Designing a binder against a nucleotidyltransferase domain, trial by trial

The target is a nucleotidyltransferase domain-containing protein from bacteria, and the sequence shown may be one domain of it.

Target sequence: MVRELEKLHSAGLVTASRQGNQIHYQANPDNPVFLELVAIVRKTFGIADHLRAALMPFSDRLQQAFIYGSIAKGTANTSSDIDLMLIGEGVSYSEVMERMIPLEELLGRTINPTLYSPADWVAKLKAGNSFVLRVNEQDKIKII

Starting binder, a 63-residue minibinder and the first parent: PPRRIYTLEQTFRGFEFVLTFDERSGDIVIESDSDSEEAYEAGEALFEAVFKPAIRRYRRRQQ

A model of the two together, with the target as the first chain:
């Protein structure tokens, strides 16, 4: 991992510096690979943006929404599923899927939503439900 | 017009990160909620995880 970043630095693809709690990377816009970096950023950061836009109709009813699983852990490939947690009141699974199906085609990935009311989420956390505990403790990409 | 600056909020390896990418300048910032060595190492790992496909393609072209 560190060796690959060092090769990128030496080949002029990125430079890196640490500034307190920040790491600054500067990609070289003149490098032929730069457009590939932009495309990857649009595809990866864009998943969160596309989900946020598709969930906007429910935003007043969702207290929390996040991606978990392989995408959030950094172990995903380009065809990995999007595991989406939705915590909210008055939102049906069928309403969510109406928004997710077109997005699955756009992104080329299956979206797997799981929906809890806030009360059910809290109750399952308190009860020590293994799935809910694992999801709550793992890395997350925040949507709402 | 398309976004010029992209932002992602993510927890990773026990730390909270905000990642930004300015597509015009090529500036990428990974900011942690901590300045510890562990957070710094996690931030480097997060960069590689997010940009792994580009790193792999770059390496292939150099071979």
């Amino acid at each position: 991992m560190v060796r690959e970043l060092e090769k990128l630095h030496s080949a002029g693809l990125v430079t890196a510096s640490r500034q307190g709690n920040q790491i600054h990377y500067q990609a070289n816009p003149d490098n032929p690979v730069f457009l590939e970096l932009v495309a990857i950023v649009r595809k990866t950061f864009g998943i969160a943006d596309h989900l946020r836009a598709a969930l906007m109709p429910f935003s007043d009813r969702l207290q929390q929404a996040f991606i978990y699983g392989s995408i959030a852990k950094g172990t995903a490939n380009t065809s990995s599923d999007i595991d989406l947690m939705l915590i909210g009141e008055g939102v049906s699974y069928s309403e969510v899927m109406e928004r997710m199906i077109p997005l699955e085609e756009l992104l080329g990935r299956t979206i797997n939503p799981t929906l809890y009311s806030p009360a059910d989420w809290v109750a399952k956390l308190k009860a020590g439900n293994s799935f809910v505990l694992r999801v709550n403790e793992q890395d997350k990409i925040k949507i709402i | 017009p398309p976004r010029r600056i992209y932002t992602l909020e993510q927890t990773f390896r026990g730390f909270e990160f905000v990642l930004t990418f300015d597509e015009r300048s090529g500036d990428i910032v990974i900011e942690s909620d901590s300045d510890s060595e562990e957070a710094y190492e996690a931030g480097e790992a997060l960069f590689e995880a997010v940009f792994k496909p580009a790193i792999r393609r770059y390496r292939r072209r150099q071979q």

Everything that follows, structures and outcomes alike, is computed from predicted complexes and judged at the interface; nothing has been measured.

Trial 1. The edit is Y40E, on the binder's first helix, and predicted binding is reduced. In the parent, Y40 rests against the target's R18 and I23. The new E40 forms a salt bridge with R18, but the binder's E37 loses the one it had with that same arginine. The likely reading is that one charge pair replaces another while the contact with nonpolar I23 disappears. The parent stays as it was.

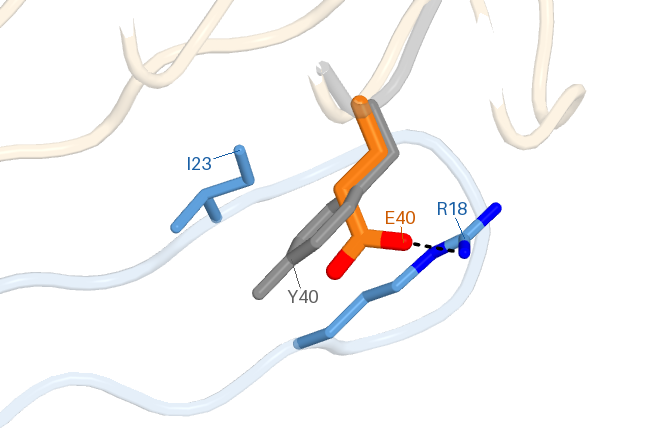
Y40E, with the old side chain in gray, the new one in orange and the target's R18 and I23 in blue. Here and below, any dashes link polar atoms that lie close in one sampled model; the text follows the consensus of the predictions, so the two can differ.

Trial 2. Three edits arrive together, E9S/F47W/I55V, and the result is predicted to bind more weakly than the parent. On strand 1, position 9 keeps its backbone pairing with the target's K142, but serine has no charge, so the salt bridge to that lysine is gone. On the helix, W47 keeps Y25 and trades L5 for V14, while the shorter V55 touches L13 instead of E4 and L8. Nearby, P53 loses I40, Y58 loses L8 and R59 loses E4. The lost charge pair may contribute, but the trial cannot say which edit matters most. None is carried forward.

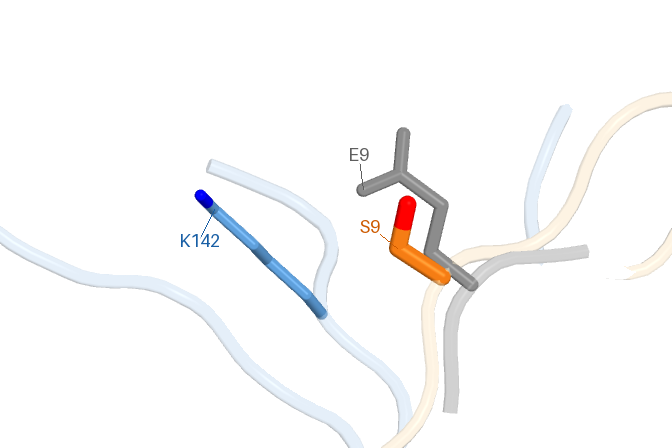
E9S, shown with the target's K142.

Trial 3. Here the edit is R57E, near the end of the helix, and predicted binding is essentially unchanged. R57 lies against the target's E36; E57 has no lasting contact, as one might expect when two negative charges face each other. The binder's F21 also loses its contact with F34. That so little changes in the score suggests the arginine's contact was worth little. The parent is kept.

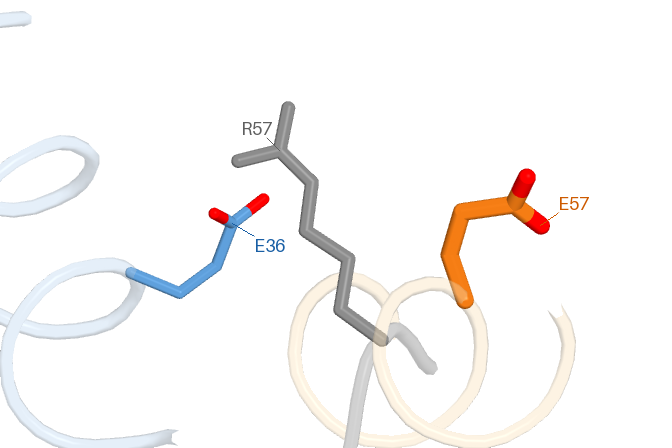
R57E, shown with the target's E36.

Trial 4. The edit is R3P/I30V/D35A, and by the score it is level with the parent. R3, in the loop before strand 1, gives up a salt bridge with the target's D49, and proline puts nothing in its place. V30, on strand 3, keeps both the backbone pairing with I23 and the packing on Y25. A35 keeps its backbone hydrogen bond to R18 and its contact with N21, neither of which needs the aspartate's charge. Y58 loses L8. Because the three edits are tested together, small effects could be cancelling. The parent does not change.

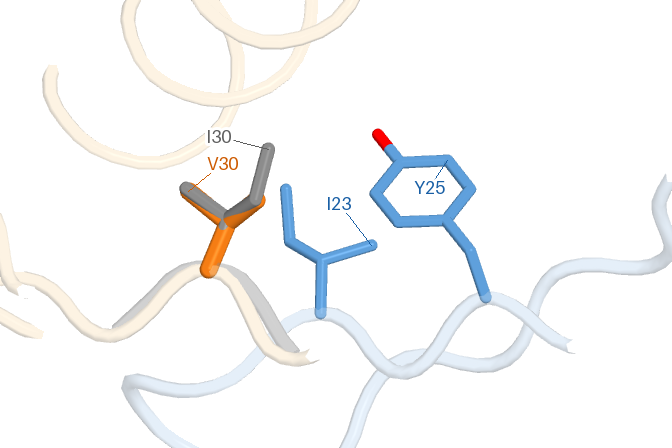
I30V, shown with the target's I23 and Y25.

Trial 5. With L8Y/D35L/E48R, the design is inferior to the parent by the score. Y8, on strand 1, still packs on the target's F45 and I141 and adds A48. L35 keeps its loop contacts and adds G20. R48, on the helix, leaves M1 and comes only loosely near E4. Elsewhere F21 exchanges F34 for F45 and gains no ground, F12 picks up K73, Y6 loses V41 and Y58 loses V33. The contacts at the edited positions do not explain the drop, and no single edit can be blamed. All three are set aside.

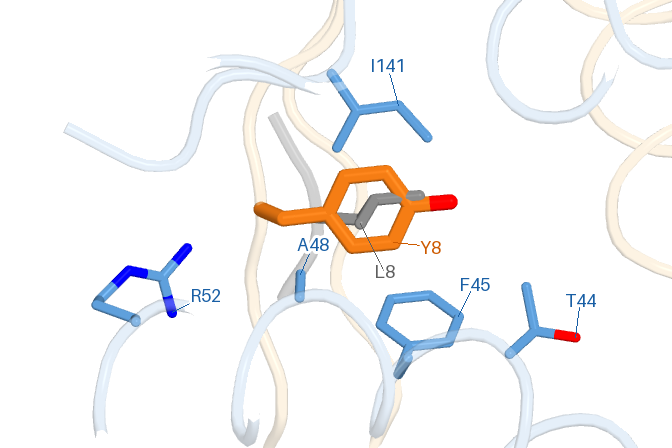
L8Y, shown with the target's T44, F45, A48, R52 and I141.

Trial 6. I30V is now tried alone, and the model sees no real difference in predicted binding. On strand 3, valine pairs with the target's I23 through the backbone and packs on Y25, just as isoleucine does. Around it, F47 gains L8 and R59 gains K7, while Y58 loses L8. Both side chains are nonpolar and similar in shape, which probably accounts for the tie. The parent keeps its isoleucine.

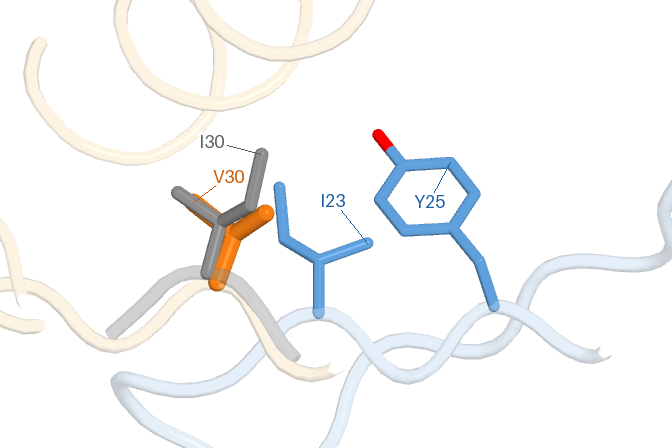
I30V on its own, shown with the target's I23 and Y25.

Trial 7. The edit is R59Y, on the helix, and the design is about as likely to bind as the parent, by the model. R59 pairs with the target's E4 but also sits near K7, which carries the same charge as it does. Y59 gives up E4, packs on K7 and hydrogen-bonds to that residue's backbone; Y58 loses A11. A plausible inference is that the lost salt bridge and the relieved repulsion roughly balance. The edit is not carried forward.

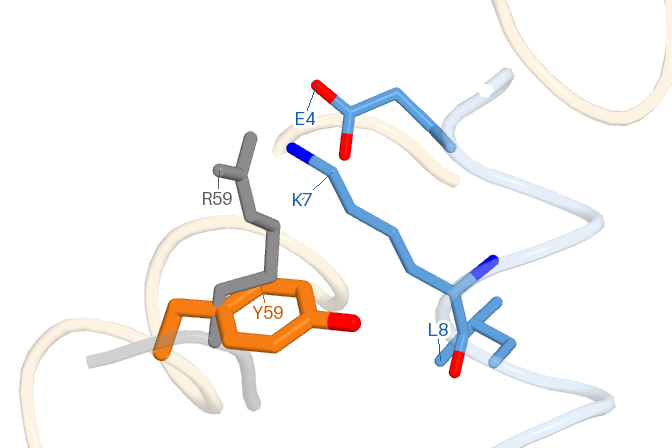
R59Y, shown with the target's E4, K7 and L8.

Trial 8. R61K, close to the binder's C-terminus, leaves predicted binding where it was. R61 forms a salt bridge with the target's E36. Lysine has the same charge, yet K61 settles into no steady contact. F47 gains V14, while Y58 loses L8 and R59 loses E4. It seems that this salt bridge adds little to the score. The parent stands.

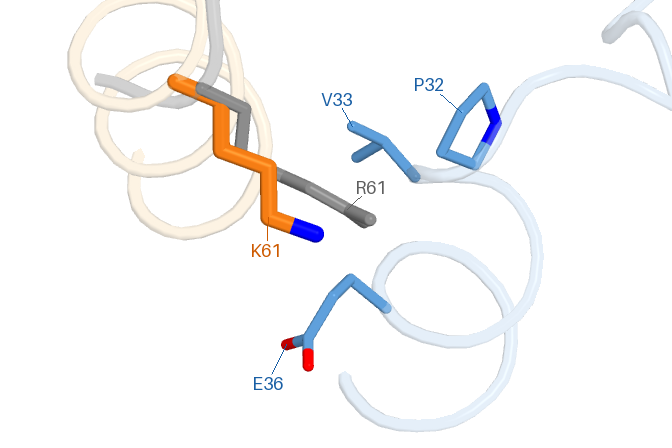
R61K, shown with the target's P32, V33 and E36.

Trial 9. The edit is R57N, a second look at position 57, and again the outcome is a predicted tie with the parent. N57 still packs on the target's E36 and now hydrogen-bonds to it, while Y58 loses L8 and R59 loses E4. Positive, negative and neutral polar side chains have now all scored alike here, so the position appears tolerant. Arginine remains in the parent.

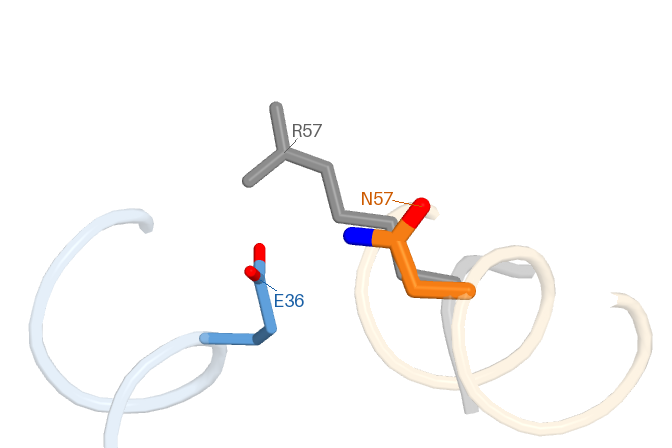
R57N, shown with the target's E36.

Trial 10. F21I, on strand 2, is predicted to bind more weakly than the parent. F21 packs on the target's F34, V38 and V41. The smaller I21 holds V41, picks up F45 and loses the other two. The binder's Y6 also lets go of R42, both its packing and its hydrogen bond, and Y58 loses A11, though E48 gains V2. Isoleucine is just as greasy, so the likely shortfall is the size and flat aromatic face of phenylalanine. F21 stays.

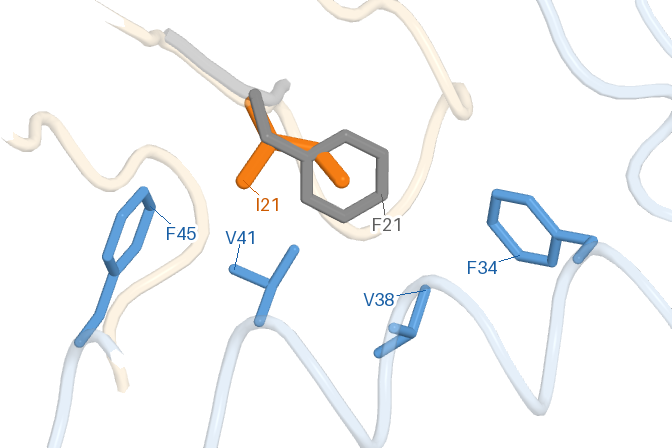
F21I, shown with the target's F34, V38, V41 and F45.

Trial 11. The edit is E31P, on strand 3, and predicted binding is reduced. The contact with the target's Q22 survives the change, and the only loss noted is Y58 from L8, so the contacts say little. The probable reason lies in the backbone: proline has no N-H to offer and fits poorly in a strand, and this strand pairs with one of the target's. The parent keeps E31.

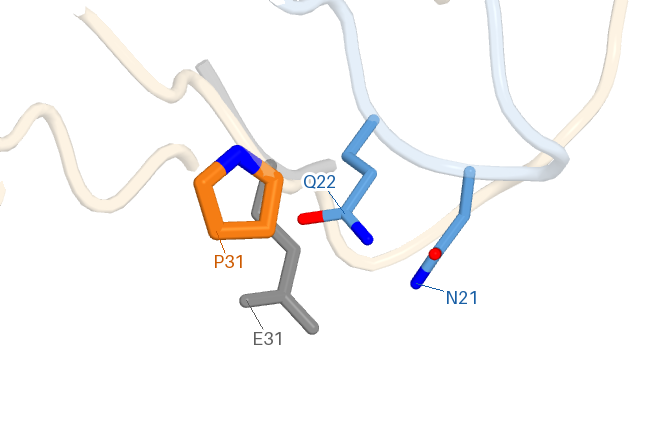
E31P, shown with the target's N21 and Q22.

Trial 12. Three helix edits, G43L/E48M/Y58K, go in together, and the design is far less likely to bind than the parent, by the model. In the parent, G43 sits loosely near the target's I23 and Y25, E48 touches M1, and Y58 fills a nonpolar pocket formed by L8, A11, L13 and V33. After the edits, the model no longer places any of the three reliably, so their new contacts cannot be read. A lysine charge is a poor match for that pocket, which may be part of the story, but the edits are not separated. All three are dropped.

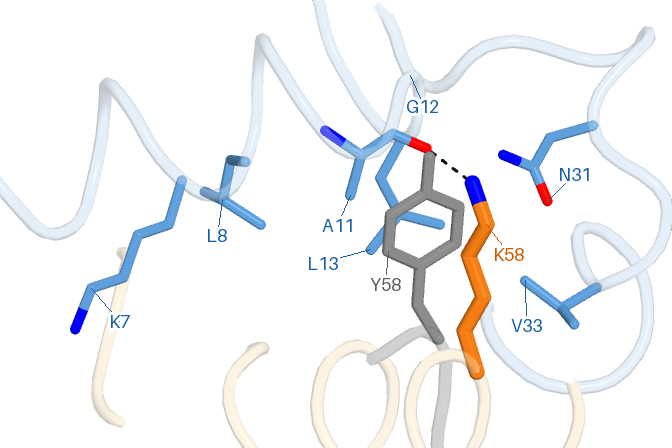
Y58K, shown with the target's K7, L8, A11, G12, L13, N31 and V33.

Trial 13. The edit is Y58I, in the same pocket, and predicted binding holds level with the parent. I58 keeps only L13 of the tyrosine's four partners. Other contacts move too: F12 gains K73, F21 exchanges F34 for F45, and E48 gains a hydrogen bond to the backbone of L5, while Y6 loses V41 and A54 loses L37. Isoleucine is nonpolar, like the pocket, which may be why the smaller side chain is tolerated. Tyrosine stays in the parent.

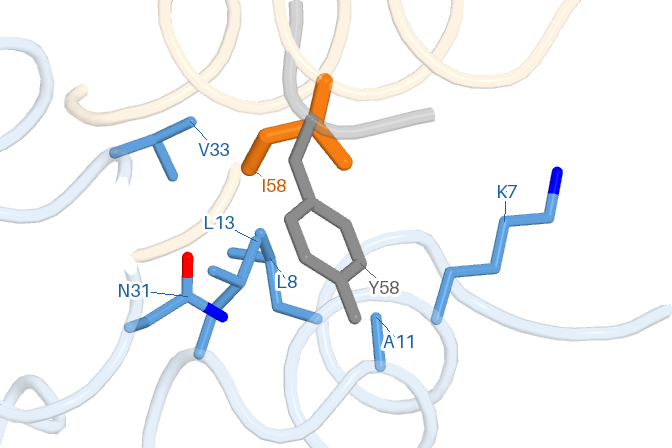
Y58I, shown with the target's K7, L8, A11, L13, N31 and V33.

Trial 14. Q10V, on strand 1, comes out even with the parent in predicted binding. Q10 packs on the target's I141 and hydrogen-bonds to the backbone of A72. V10 keeps the first contact and loses the second. Next door, T11 loses its side-chain hydrogen bond to the backbone of K140, while F47 gains V14. A nonpolar side chain suits I141, which perhaps offsets the lost hydrogen bonds. The parent is unchanged.

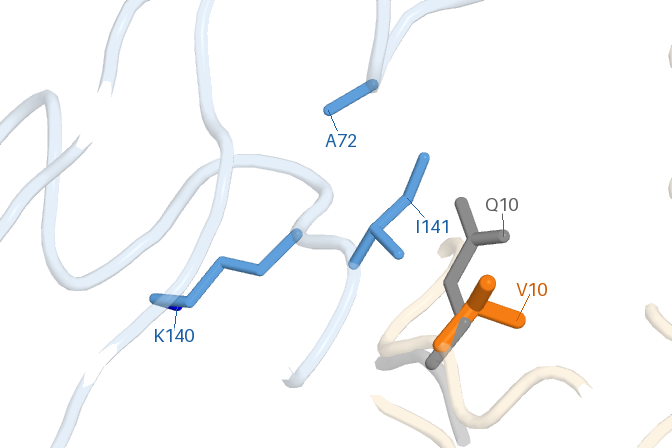
Q10V, shown with the target's A72, K140 and I141.

Trial 15. The edit is D27L, on strand 3, and predicted binding is improved. The position's own contacts look the same before and after: a light brush with the target's H24, Y25 and Q26. Elsewhere, Y58 gains a hydrogen bond to the backbone of A11, F12 gains K73 and F21 exchanges F34 for F45, while Y6 loses V41 and P53 loses I40. These mixed shifts do not explain the gain. One possibility is that a nonpolar side chain simply suits this spot better than a charged one. D27L is carried forward, and the design containing it is the new parent.

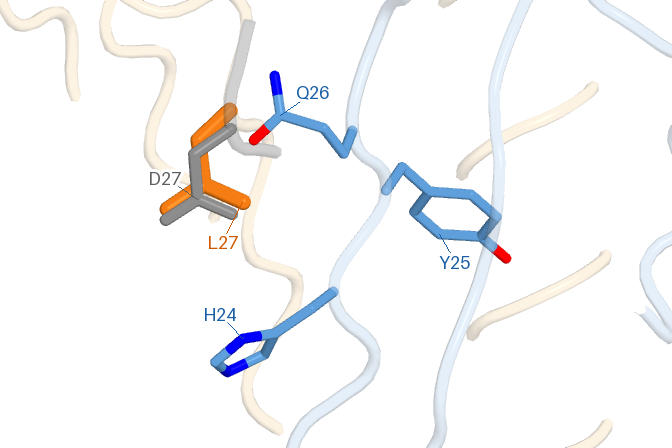
D27L, shown with the target's H24, Y25 and Q26.

Trial 16. I30V returns, this time on the parent with L27, and the score barely registers it. The pairing with the target's I23 and the packing on Y25 persist once more. K52 gains a hydrogen bond to the backbone of G74, and Y58 loses the one to A11. As before, the two side chains are probably too alike to separate. I30 stays.

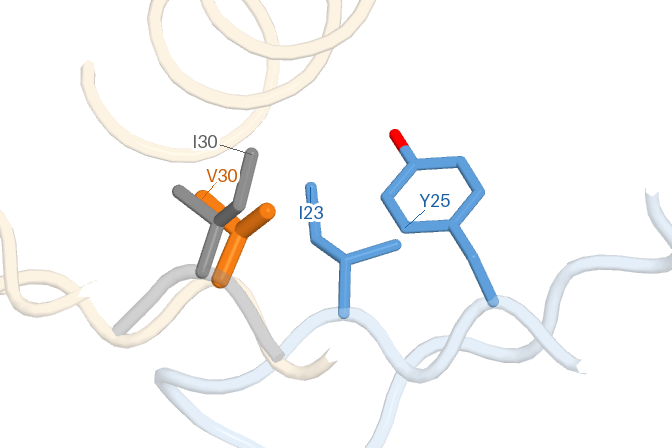
I30V on the parent with L27, shown with the target's I23 and Y25.

Trial 17. The edit is T11I, on strand 1, and the design is predicted to bind more tightly than the parent. The backbone pairing with the target's K140 is kept. Threonine's side-chain hydrogen bond to that residue's backbone is lost, and I11 packs on K140 and K142 instead. F12 moves from K73 to D139, P53 gains I40 and R57 gains E36, while R61 loses V33. The larger nonpolar side chain probably gains by covering the carbon chains of the two lysines. T11I joins D27L in the new parent.

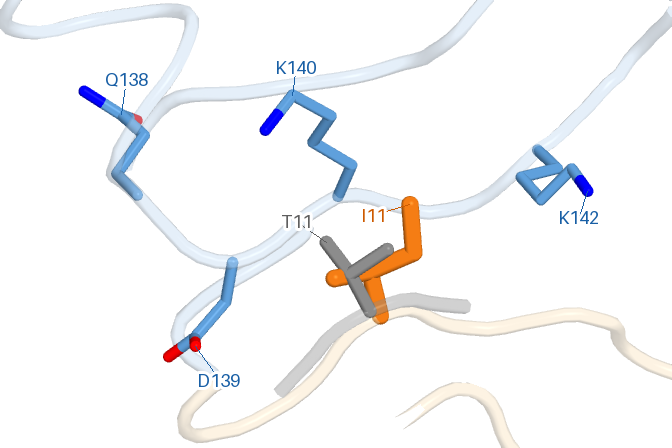
T11I, shown with the target's Q138, D139, K140 and K142.

Trial 18. The edit is Q10L/I30V/A49Q, and it is superior to the parent by the score. L10 keeps the target's I141 and gives up the hydrogen bond to A72. V30 holds its usual contacts with I23 and Y25. Q49, on the helix where alanine touched nothing, hydrogen-bonds to the backbone of K73 and packs on G74. E48 is also no longer close to E4, which has the same charge. I30V made no difference alone, so the gain more likely comes from Q10L, A49Q or both, but this trial cannot divide the credit. All three are carried forward.

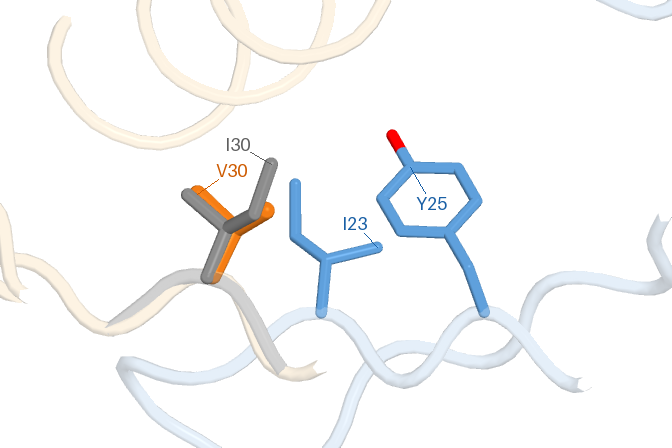
I30V as part of the triple edit, shown with the target's I23 and Y25.

The best design overall is therefore the one from trial 18, which carries Q10L, T11I, D27L, I30V and A49Q, and its predicted binding is far better than that of the starting design.

Final binder: PPRRIYTLELIFRGFEFVLTFDERSGLIVVESDSDSEEAYEAGEALFEQVFKPAIRRYRRRQQ

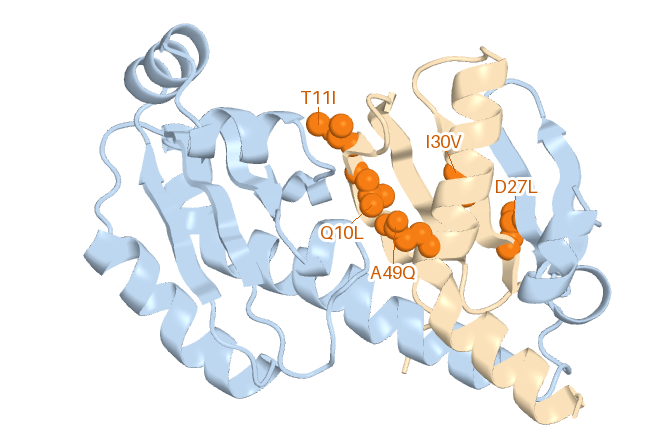
The whole final complex, with the target in pale blue, the binder in pale orange and the side chains that differ from the start as orange spheres.

What does this target want from a binder? The predictions favor two strands that pair with its own: strand 3 alongside N21 to A27, and strand 1 alongside K140 to K142. Proline at position 31 scores worse, so it is best kept out of strand 3. Position 30 accepts isoleucine or valine equally.

Between and around those strands, the predictions favor nonpolar and aromatic side chains. Position 21 wants phenylalanine against F34, V38 and V41; isoleucine falls short. Position 40 wants tyrosine over R18 and I23 rather than a glutamate. Position 58 faces L13 and its neighbors and takes tyrosine or isoleucine; lysine there appeared only in a triple edit that did far worse, so it is a reasonable thing to avoid, not a proven fault. On strand 1, isoleucine at 11 improves on threonine by lying over K140 and K142. Leucine at 27 improves on aspartate, though the contacts do not show why.

Some lessons stay open. Position 10 tolerates valine, and leucine there came in with a winning set, as did glutamine at 49, which reaches the backbone of K73. Serine at 9 and tyrosine at 8 appeared only in groups that lost.

Finally, not every salt bridge earns its place. Near E36, positions 57 and 61 can change with little predicted effect, and position 59, near E4 and K7, behaves the same way. The predictions favor spending design effort on the paired strands and the nonpolar contacts before these charged edges.